# Mutating a nanobody against a Lysobacter MPN domain

A tyrosine, with its broad ring and hydrogen-bonding hydroxyl, stands out among the small and charged residues on one helix of the MPN domain-containing protein from Lysobacter gilvus. That protein was the target, and the binder was a 125-residue nanobody.

Target sequence: MRSAPTIEVCWMPRGIQQDLEELARDWEPLEVGGVLAGYWNGQAAIVTDFVGPGNDAQHHRYTFVPDDEYHVDEIARLYRESNGATTYLGDWHTHPSGTARLSPLDKRTLRRIANAPEARCPDPLMVLFAGSGHRWGTQVFTLGATRSLLPRSIVPVELRIF

Starting nanobody: EVQLVESGGGLVQPGGSLRLSCAASGVTFSRYTMGWFRQAPGKGREFVATHTDTKKGARTNYADSVKGRFTISRDNAGNSVYLQMNSLRAEDTAVYYCLFLITNSGRIVRFAFYWGQGTQVTVSS

Co-folded model of the target and the binder:
Amino acid sequence: MRSAPTIEVCWMPRGIQQDLEELARDWEPLEVGGVLAGYWNGQAAIVTDFVGPGNDAQHHRYTFVPDDEYHVDEIARLYRESNGATTYLGDWHTHPSGTARLSPLDKRTLRRIANAPEARCPDPLMVLFAGSGHRWGTQVFTLGATRSLLPRSIVPVELRIF
Amino acid sequence: EVQLVESGGGLVQPGGSLRLSCAASGVTFSRYTMGWFRQAPGKGREFVATHTDTKKGARTNYADSVKGRFTISRDNAGNSVYLQMNSLRAEDTAVYYCLFLITNSGRIVRFAFYWGQGTQVTVSS
Repeated sequence: MRSAPTIEVCWMPRGIQQDLEELARDWEPLEVGGVLAGYWNGQAAIVTDFVGPGNDAQHHRYTFVPDDEYHVDEIARLYRESNGATTYLGDWHTHPSGTARLSPLDKRTLRRIANAPEARCPDPLMVLFAGSGHRWGTQVFTLGATRSLLPRSIVPVELRIF
Repeated sequence: EVQLVESGGGLVQPGGSLRLSCAASGVTFSRYTMGWFRQAPGKGREFVATHTDTKKGARTNYADSVKGRFTISRDNAGNSVYLQMNSLRAEDTAVYYCLFLITNSGRIVRFAFYWGQGTQVTVSS
């Protein structure tokens, strides 16, 4: 196989899913977001931790600006405490009263993360929580298999809660 | 693209000292963590030390196994990191890798872990 295997499944602890839905509710009708961390295992992404928005984040109805210093501190801490086993998997954010579909900005962000050599993360996840109150749907996306001269397509990833 | 060059490794007797250096080039981001991990033969990577530059000042962290013996520092420009290793022990023998964790305030590059090629430290009688 010439290219690395495409990520097919994302394993997320129920507690993390519940915590993220609670954050989504706390910020309705504004967006909230953050980072997912864990490890890669073959074609699976295993979520072990999440990072919330941070106190200096900016929350808007249709966009979210993260607290970059908070995220850098928390990702560095997770990496240190795991001796390098826990790393960045991707981003999460919410679409209050919206759909679990990537916006054009979300798609551009995902492609730029994957295509930036500095990121060293060719298959980043984008995890969307869409809904309201106690009714949230979760959808996971990544980039599909490398194609010769064509851009990689954005594809769904099966979410498994454990 | 960020490139990292480590130097300063070598052979030293127990109780001796070494100073490792890591110079980064191609850094286009304003806030990042620099540090050191190490890997002994047949073992996984082990965290050694980090230095994080934040709005509230610098923050350092050390693995318990090196606290009090190793000191991490960073030059005024913030593009080089140093590890002063004192009271070296045989168990400090490893390849030492310089680490950068970067973020893009423009939200294009979220987080990237960069590793150099490593520099060998051997502590032997």

All structures, and all judgments of whether binding rose, fell or held, were computed rather than measured. Numbering runs sequentially along each chain, without an antibody scheme. Every mutation was in the nanobody, and each mutant was compared with the baseline, the best design so far. The first baseline had no reliably modelled position on the target.

## L101K, R110L and Y114H

These three CDR3 mutations, placed in the baseline, shifted predicted binding unfavorably. They moved a positive charge along the loop and shrank an aromatic ring. Neither design docked convincingly, so no contact could explain the loss.

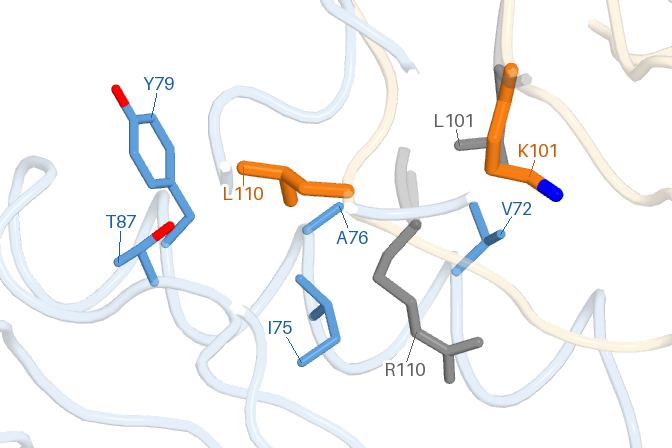
R110L and L101K are shown with target Val72, Ile75 and Tyr79, with old side chains gray, new ones orange and target residues blue. Each close-up shows one of several predicted models, with close polar atoms joined by dashes; a bond that most other predictions lack is treated as absent in the text.

## R59P, R107S and F111L

The R59P, R107S and F111L mutant lost predicted affinity. It gave up an arginine in CDR2, and another arginine and a ring in CDR3. Its placement remained uncertain.

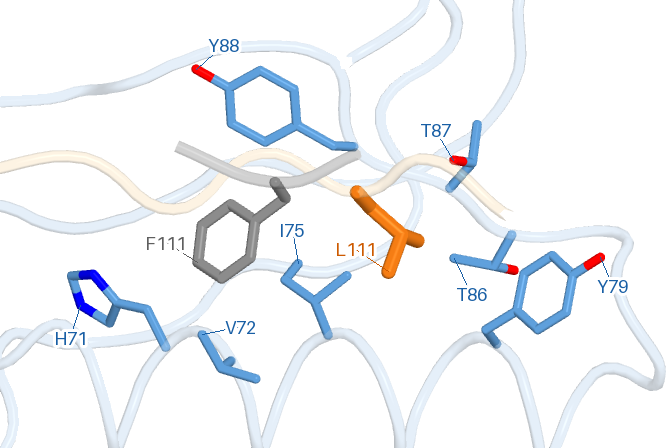
F111L is shown with target His71, Val72, Ile75 and Tyr88.

## R59I and A112P

Relative to the baseline, R59I with A112P weakened the modelled interaction. Isoleucine removed a CDR2 charge and proline restricted the CDR3 backbone, but without a dependable complex the cause stayed open.

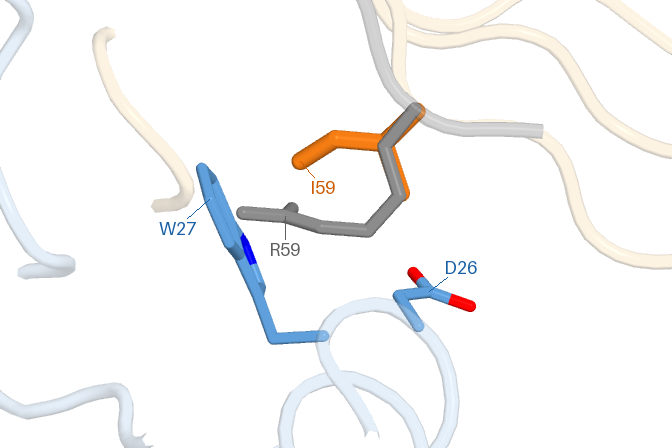
R59I is shown with target Asp26 and Trp27.

## T54L, L99P and S105G

For T54L, L99P and S105G, the computed verdict was unfavorable. CDR2 gained a larger hydrophobic side chain, while proline and glycine altered the backbone freedom of CDR3. No trustworthy interface emerged.

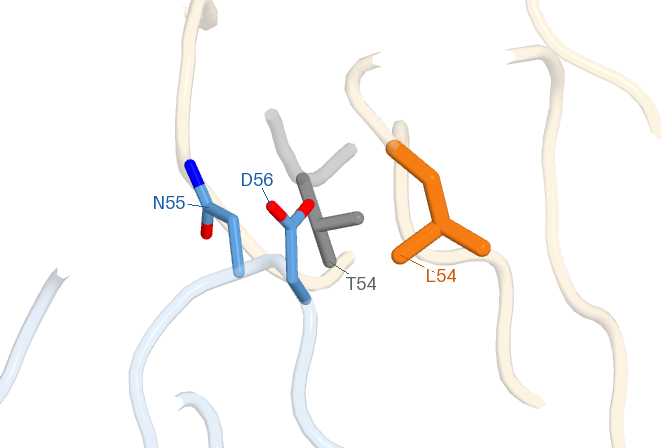
T54L is shown with target Asn55 and Asp56.

## R31S and F111V

R31S and F111V left predicted binding about where it was. They shortened side chains in CDR1 and CDR3, but a tie between two poorly placed designs said little about either position.

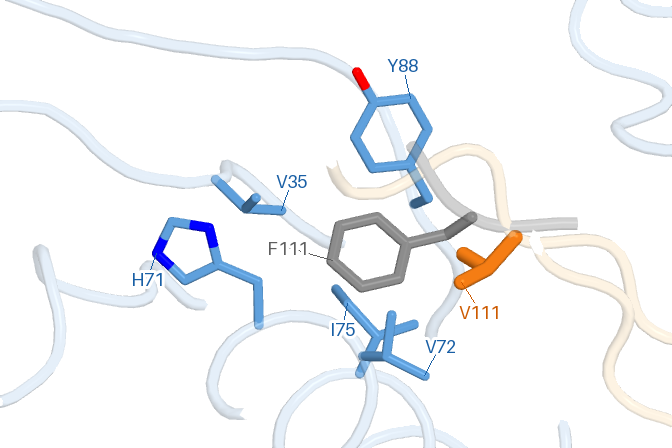
F111V is shown with target His71, Val72, Ile75 and Tyr88.

## T54H, F111I and Y114T

The mutant carrying T54H, F111I and Y114T was predicted to lose affinity. CDR2 acquired a ring and CDR3 shed two, with no reliable contacts to interpret.

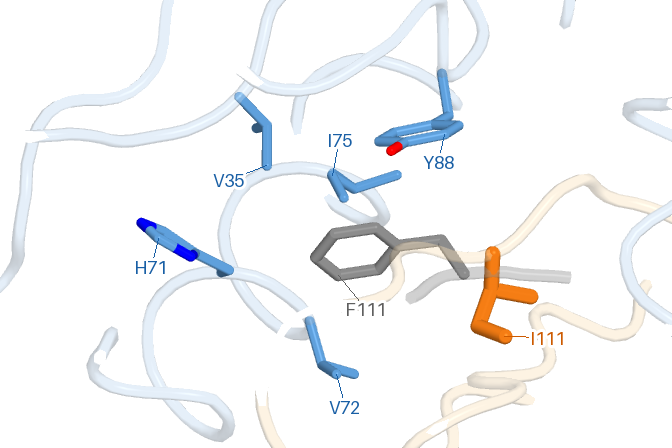
F111I is shown with target Val35, His71, Ile75 and Tyr88.

## K55G and R110E

K55G with R110E made the predicted interaction weaker than the baseline's. Removing a CDR2 charge and reversing one in CDR3 could disfavor binding to an acidic surface, although the uncertain docking left this speculative.

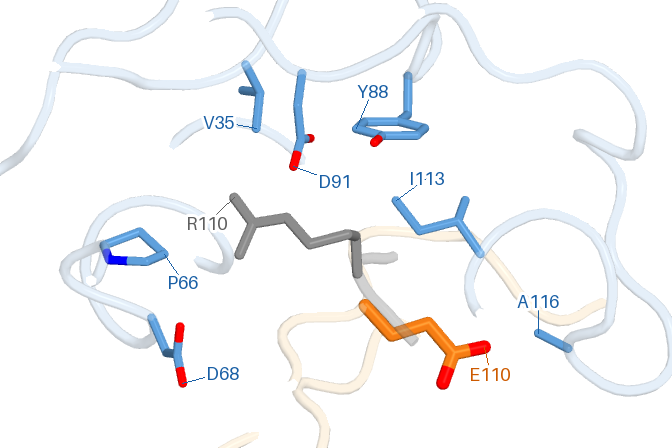
R110E is shown with target Pro66, Asp68, Tyr88 and Asp91.

## T52N and Y114S

The modelled verdict on T52N and Y114S was unfavorable. One exchanged polar groups in CDR2 and the other removed a CDR3 ring. Again, no credible complex explained the result.

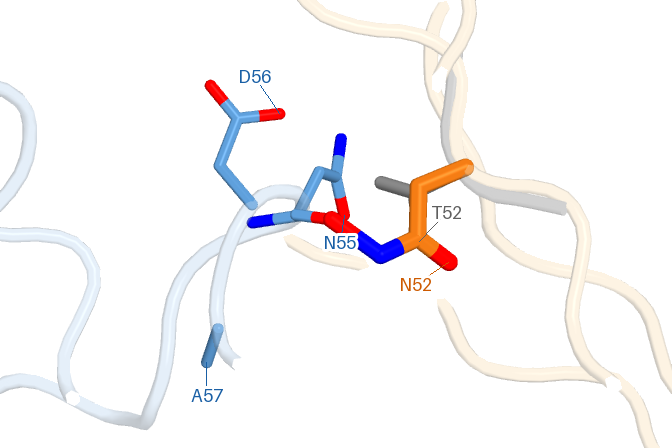
T52N is shown with target Asn55, Asp56 and Ala57.

## F111V and F113W

F111V and F113W together moved predicted binding downward. They shrank one CDR3 side chain and enlarged another without settling the nanobody's position. The starting sequence was still the baseline.

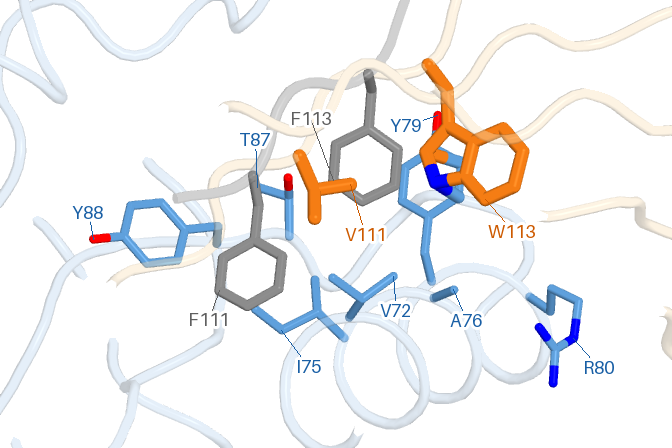
F111V and F113W are shown with target Ile75, Tyr79 and Tyr88.

## T54G and T103A

The T54G and T103A mutant gained predicted affinity and became the baseline. Where no contacts had been dependable, Gly54 in CDR2 now grazed target Glu69, and Ala103 in CDR3 rested against target Val72.

Both target residues lie in a helix. Trimming two branched threonines may have let the loops approach it, though the mutations were not tested separately.

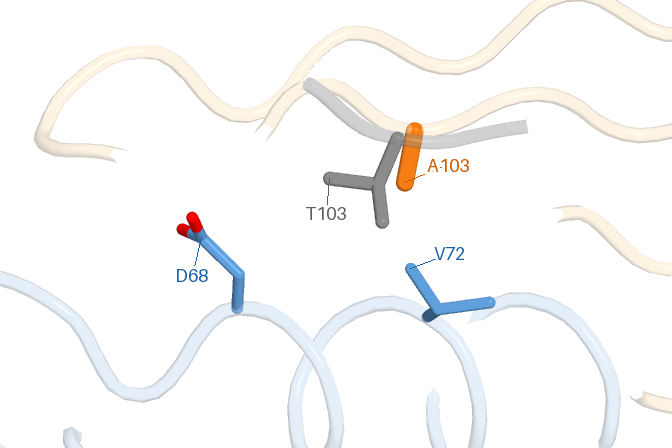
T103A is shown with target Asp68 and Val72.

## G26R, T50V and F113H

Against this baseline, G26R, T50V and F113H made the computed interaction far weaker. Gly26 had brushed target Glu118, and Thr50 in CDR2 had touched target Arg80. Phe113 in CDR3 had lain against target Ile75 and Tyr79, with its backbone hydrogen-bonded to target Arg120.

The mutant no longer docked reliably. Polar histidine plausibly suited that hydrophobic patch less well, but either accompanying mutation could have contributed.

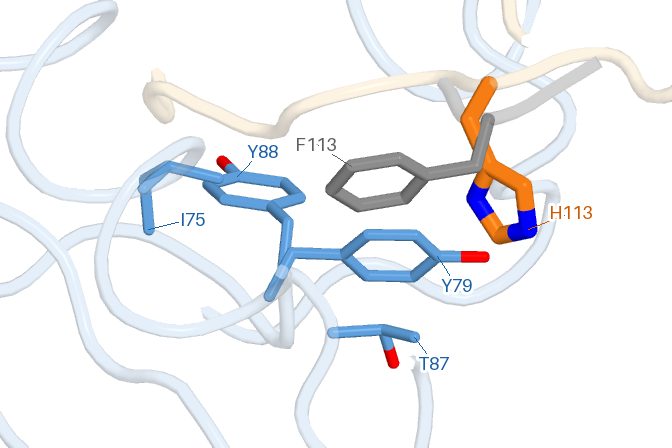
F113H is shown with target Ile75, Tyr79 and Tyr88.

## I108L, F113M and Y114W

For I108L, F113M and Y114W, all in CDR3, the predicted verdict was unfavorable. Ile108 had contacted target Thr109, Arg112 and Ile113. Tyr114 had touched target Glu118 and Arg120 and hydrogen-bonded to the former's backbone.

The placement became uncertain again. Methionine, like histidine, lacked the benzene ring of Phe113, suggesting that the ring mattered without proving it.

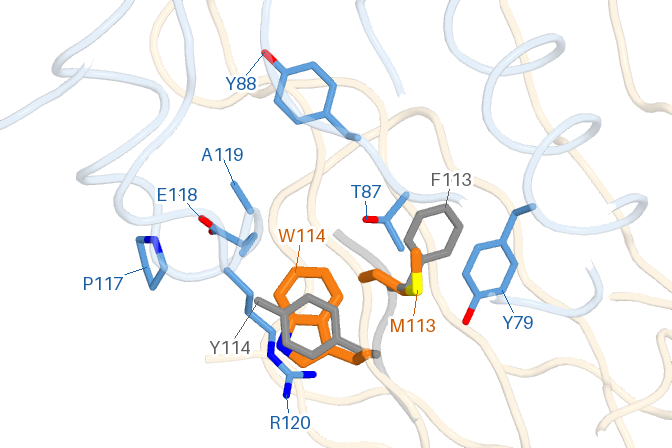
F113M and Y114W are shown with target Tyr79, Glu118 and Arg120.

## N104S, I108F and V109P

N104S, I108F and V109P shifted predicted binding favorably and were carried forward. Within CDR3, position 104 made no persistent contact in either form. Phe108 kept target Thr109 and Ile113, left Arg112, and reached Asp91, Leu110 and Pro124. Pro109 touched target Ile113, whereas valine had touched target Asp68 and His71.

The nanobody's Arg110 left target Ile113 for Pro66 and a salt bridge with Asp68, although Phe113 lost its backbone bond to target Arg120. The larger ring and stiffer proline may together have seated the loop better.

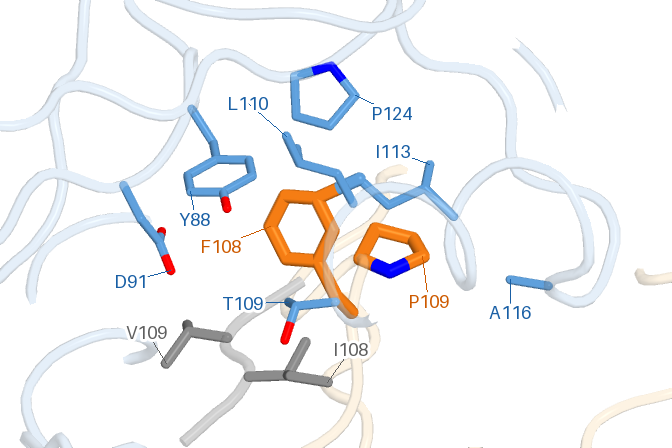
I108F and V109P are shown with target Asp91, Leu110, Ile113 and Pro124.

## R31S and L99F

The R31S and L99F mutant gained modelled affinity and became the baseline. Position 31 in CDR1 had no lasting contact before or after. Phe99 in CDR3 met target Tyr79, as leucine had, perhaps fitting that ring better with a flat face.

The framework's Arg45 also gained hydrogen bonds to the backbone of target Asn83 and Gly84, so the benefit may have been partly indirect.

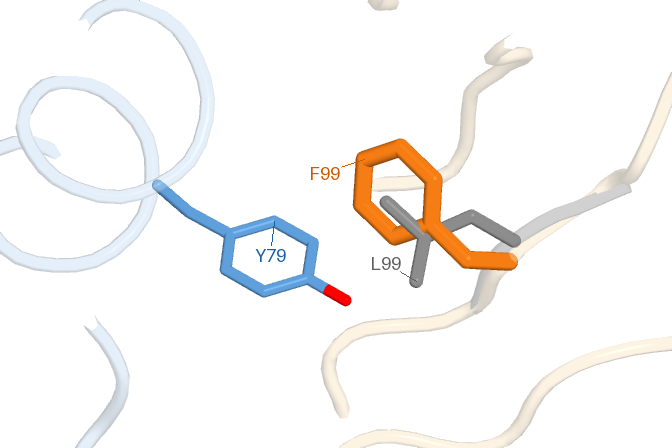
L99F is shown with target Tyr79.

## F99L, F111V and A112E

Relative to the baseline, F99L, F111V and A112E greatly weakened the predicted interaction. In CDR3, Leu99 still met target Tyr79. Val111 kept target Ile75 and Tyr88 but lost the phenylalanine's contacts with His71 and Val72. Glu112 pressed against target Arg120 and Cys121, where alanine had only skimmed the loop.

Framework contacts with target Asn83 and Gly84 were also lost. Valine probably underfilled its site, a cost the earlier, poorly docked designs could have hidden, but the glutamate and leucine may share the blame.

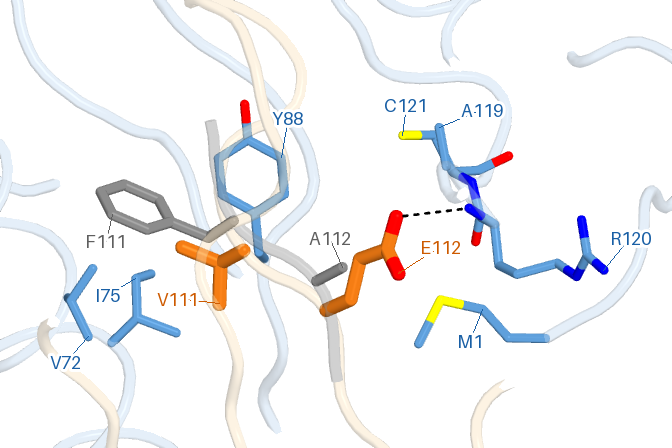
F111V and A112E are shown with target Ile75, Tyr88, Arg120 and Cys121.

## F29W, Y32H and F108W

The computed verdict on F29W, Y32H and F108W was favorable, and all three were kept. In CDR1, position 29 made no consistent contact either way. His32 retained the tyrosine's contact with target Val72 and added a hydrogen bond to target Asp73.

In CDR3, Trp108 kept target Leu110, Pro124, Leu125 and Met126, and exchanged Ile113 for Gly90 and Asp91. Its wider ring and the new hydrogen bond may have outweighed the contacts that CDR2's Lys56 and Arg59 lost with target Glu69.

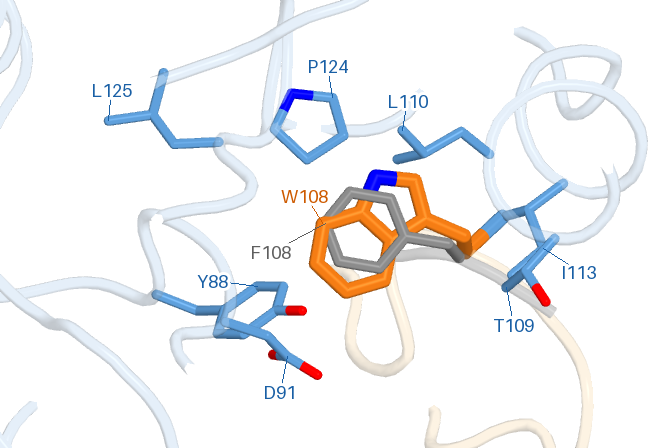
F108W is shown with target Asp91, Leu110, Pro124 and Leu125.

## R107S, W108F and F111V

R107S, W108F and F111V sharply reduced predicted binding, and the nanobody shifted on the target. Position 107 traded a glancing contact with target Ile113 for one with Arg112. Phe108 touched only target Ile113, abandoning the tryptophan's whole site, while Val111 lost target His71.

Phenylalanine at 108 had reached much of that site in earlier baselines. The loss therefore probably reflected the combination, which shrank three CDR3 side chains at once.

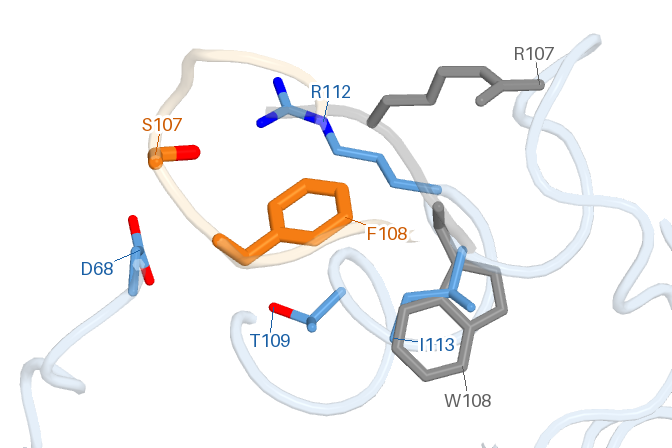
W108F and R107S are shown with target Thr109, Arg112 and Ile113.

## The resulting nanobody

The best design carried F29W, R31S, Y32H, T54G, L99F, T103A, N104S, I108W and V109P. Its predicted binding was far better than the start's, with a confidently modelled interface.

Best sequence: EVQLVESGGGLVQPGGSLRLSCAASGVTWSSHTMGWFRQAPGKGREFVATHTDGKKGARTNYADSVKGRFTISRDNAGNSVYLQMNSLRAEDTAVYYCFFLIASSGRWPRFAFYWGQGTQVTVSS

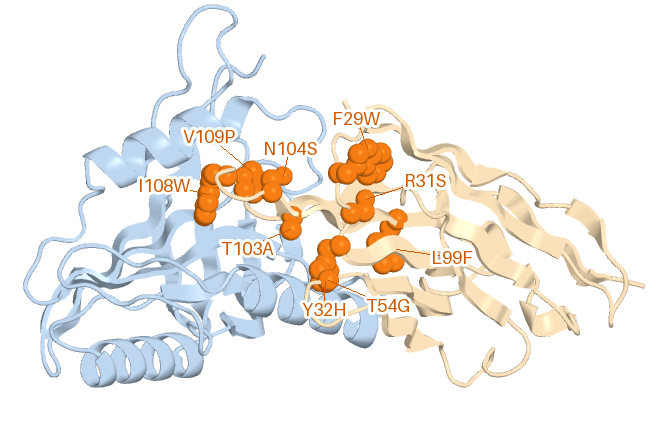
The whole complex is shown with the target pale blue, the nanobody pale orange and side chains that differ from the start as orange spheres.

## What this target wants from a binder

The predictions favored an aromatic-rich CDR3. Tryptophan at 108 covered target Leu110 and Pro124 to Met126, beside proline at 109. Phenylalanine at 111 met target His71, Val72, Ile75 and Tyr88, with Leu101 on the same helix. Target Tyr79 gathered the nanobody's Phe37, Phe99, Phe113 and Trp115, and Phe113 also formed a backbone hydrogen bond with target Arg120.

The target's acidic residues were matched by positive charges and hydrogen-bonding groups. The nanobody's Arg110 bridged to Asp68 and Asp91, its Arg59 and His32 engaged Asp73, and its Lys55 contacted Glu69. Small residues at 54 and 103 accompanied the first credible docking.

The models argued against shrinking Phe111, replacing Phe113 or removing the charge of Arg110. Because mutations always came in groups, these cautions apply more firmly to the combinations tried than to any single position.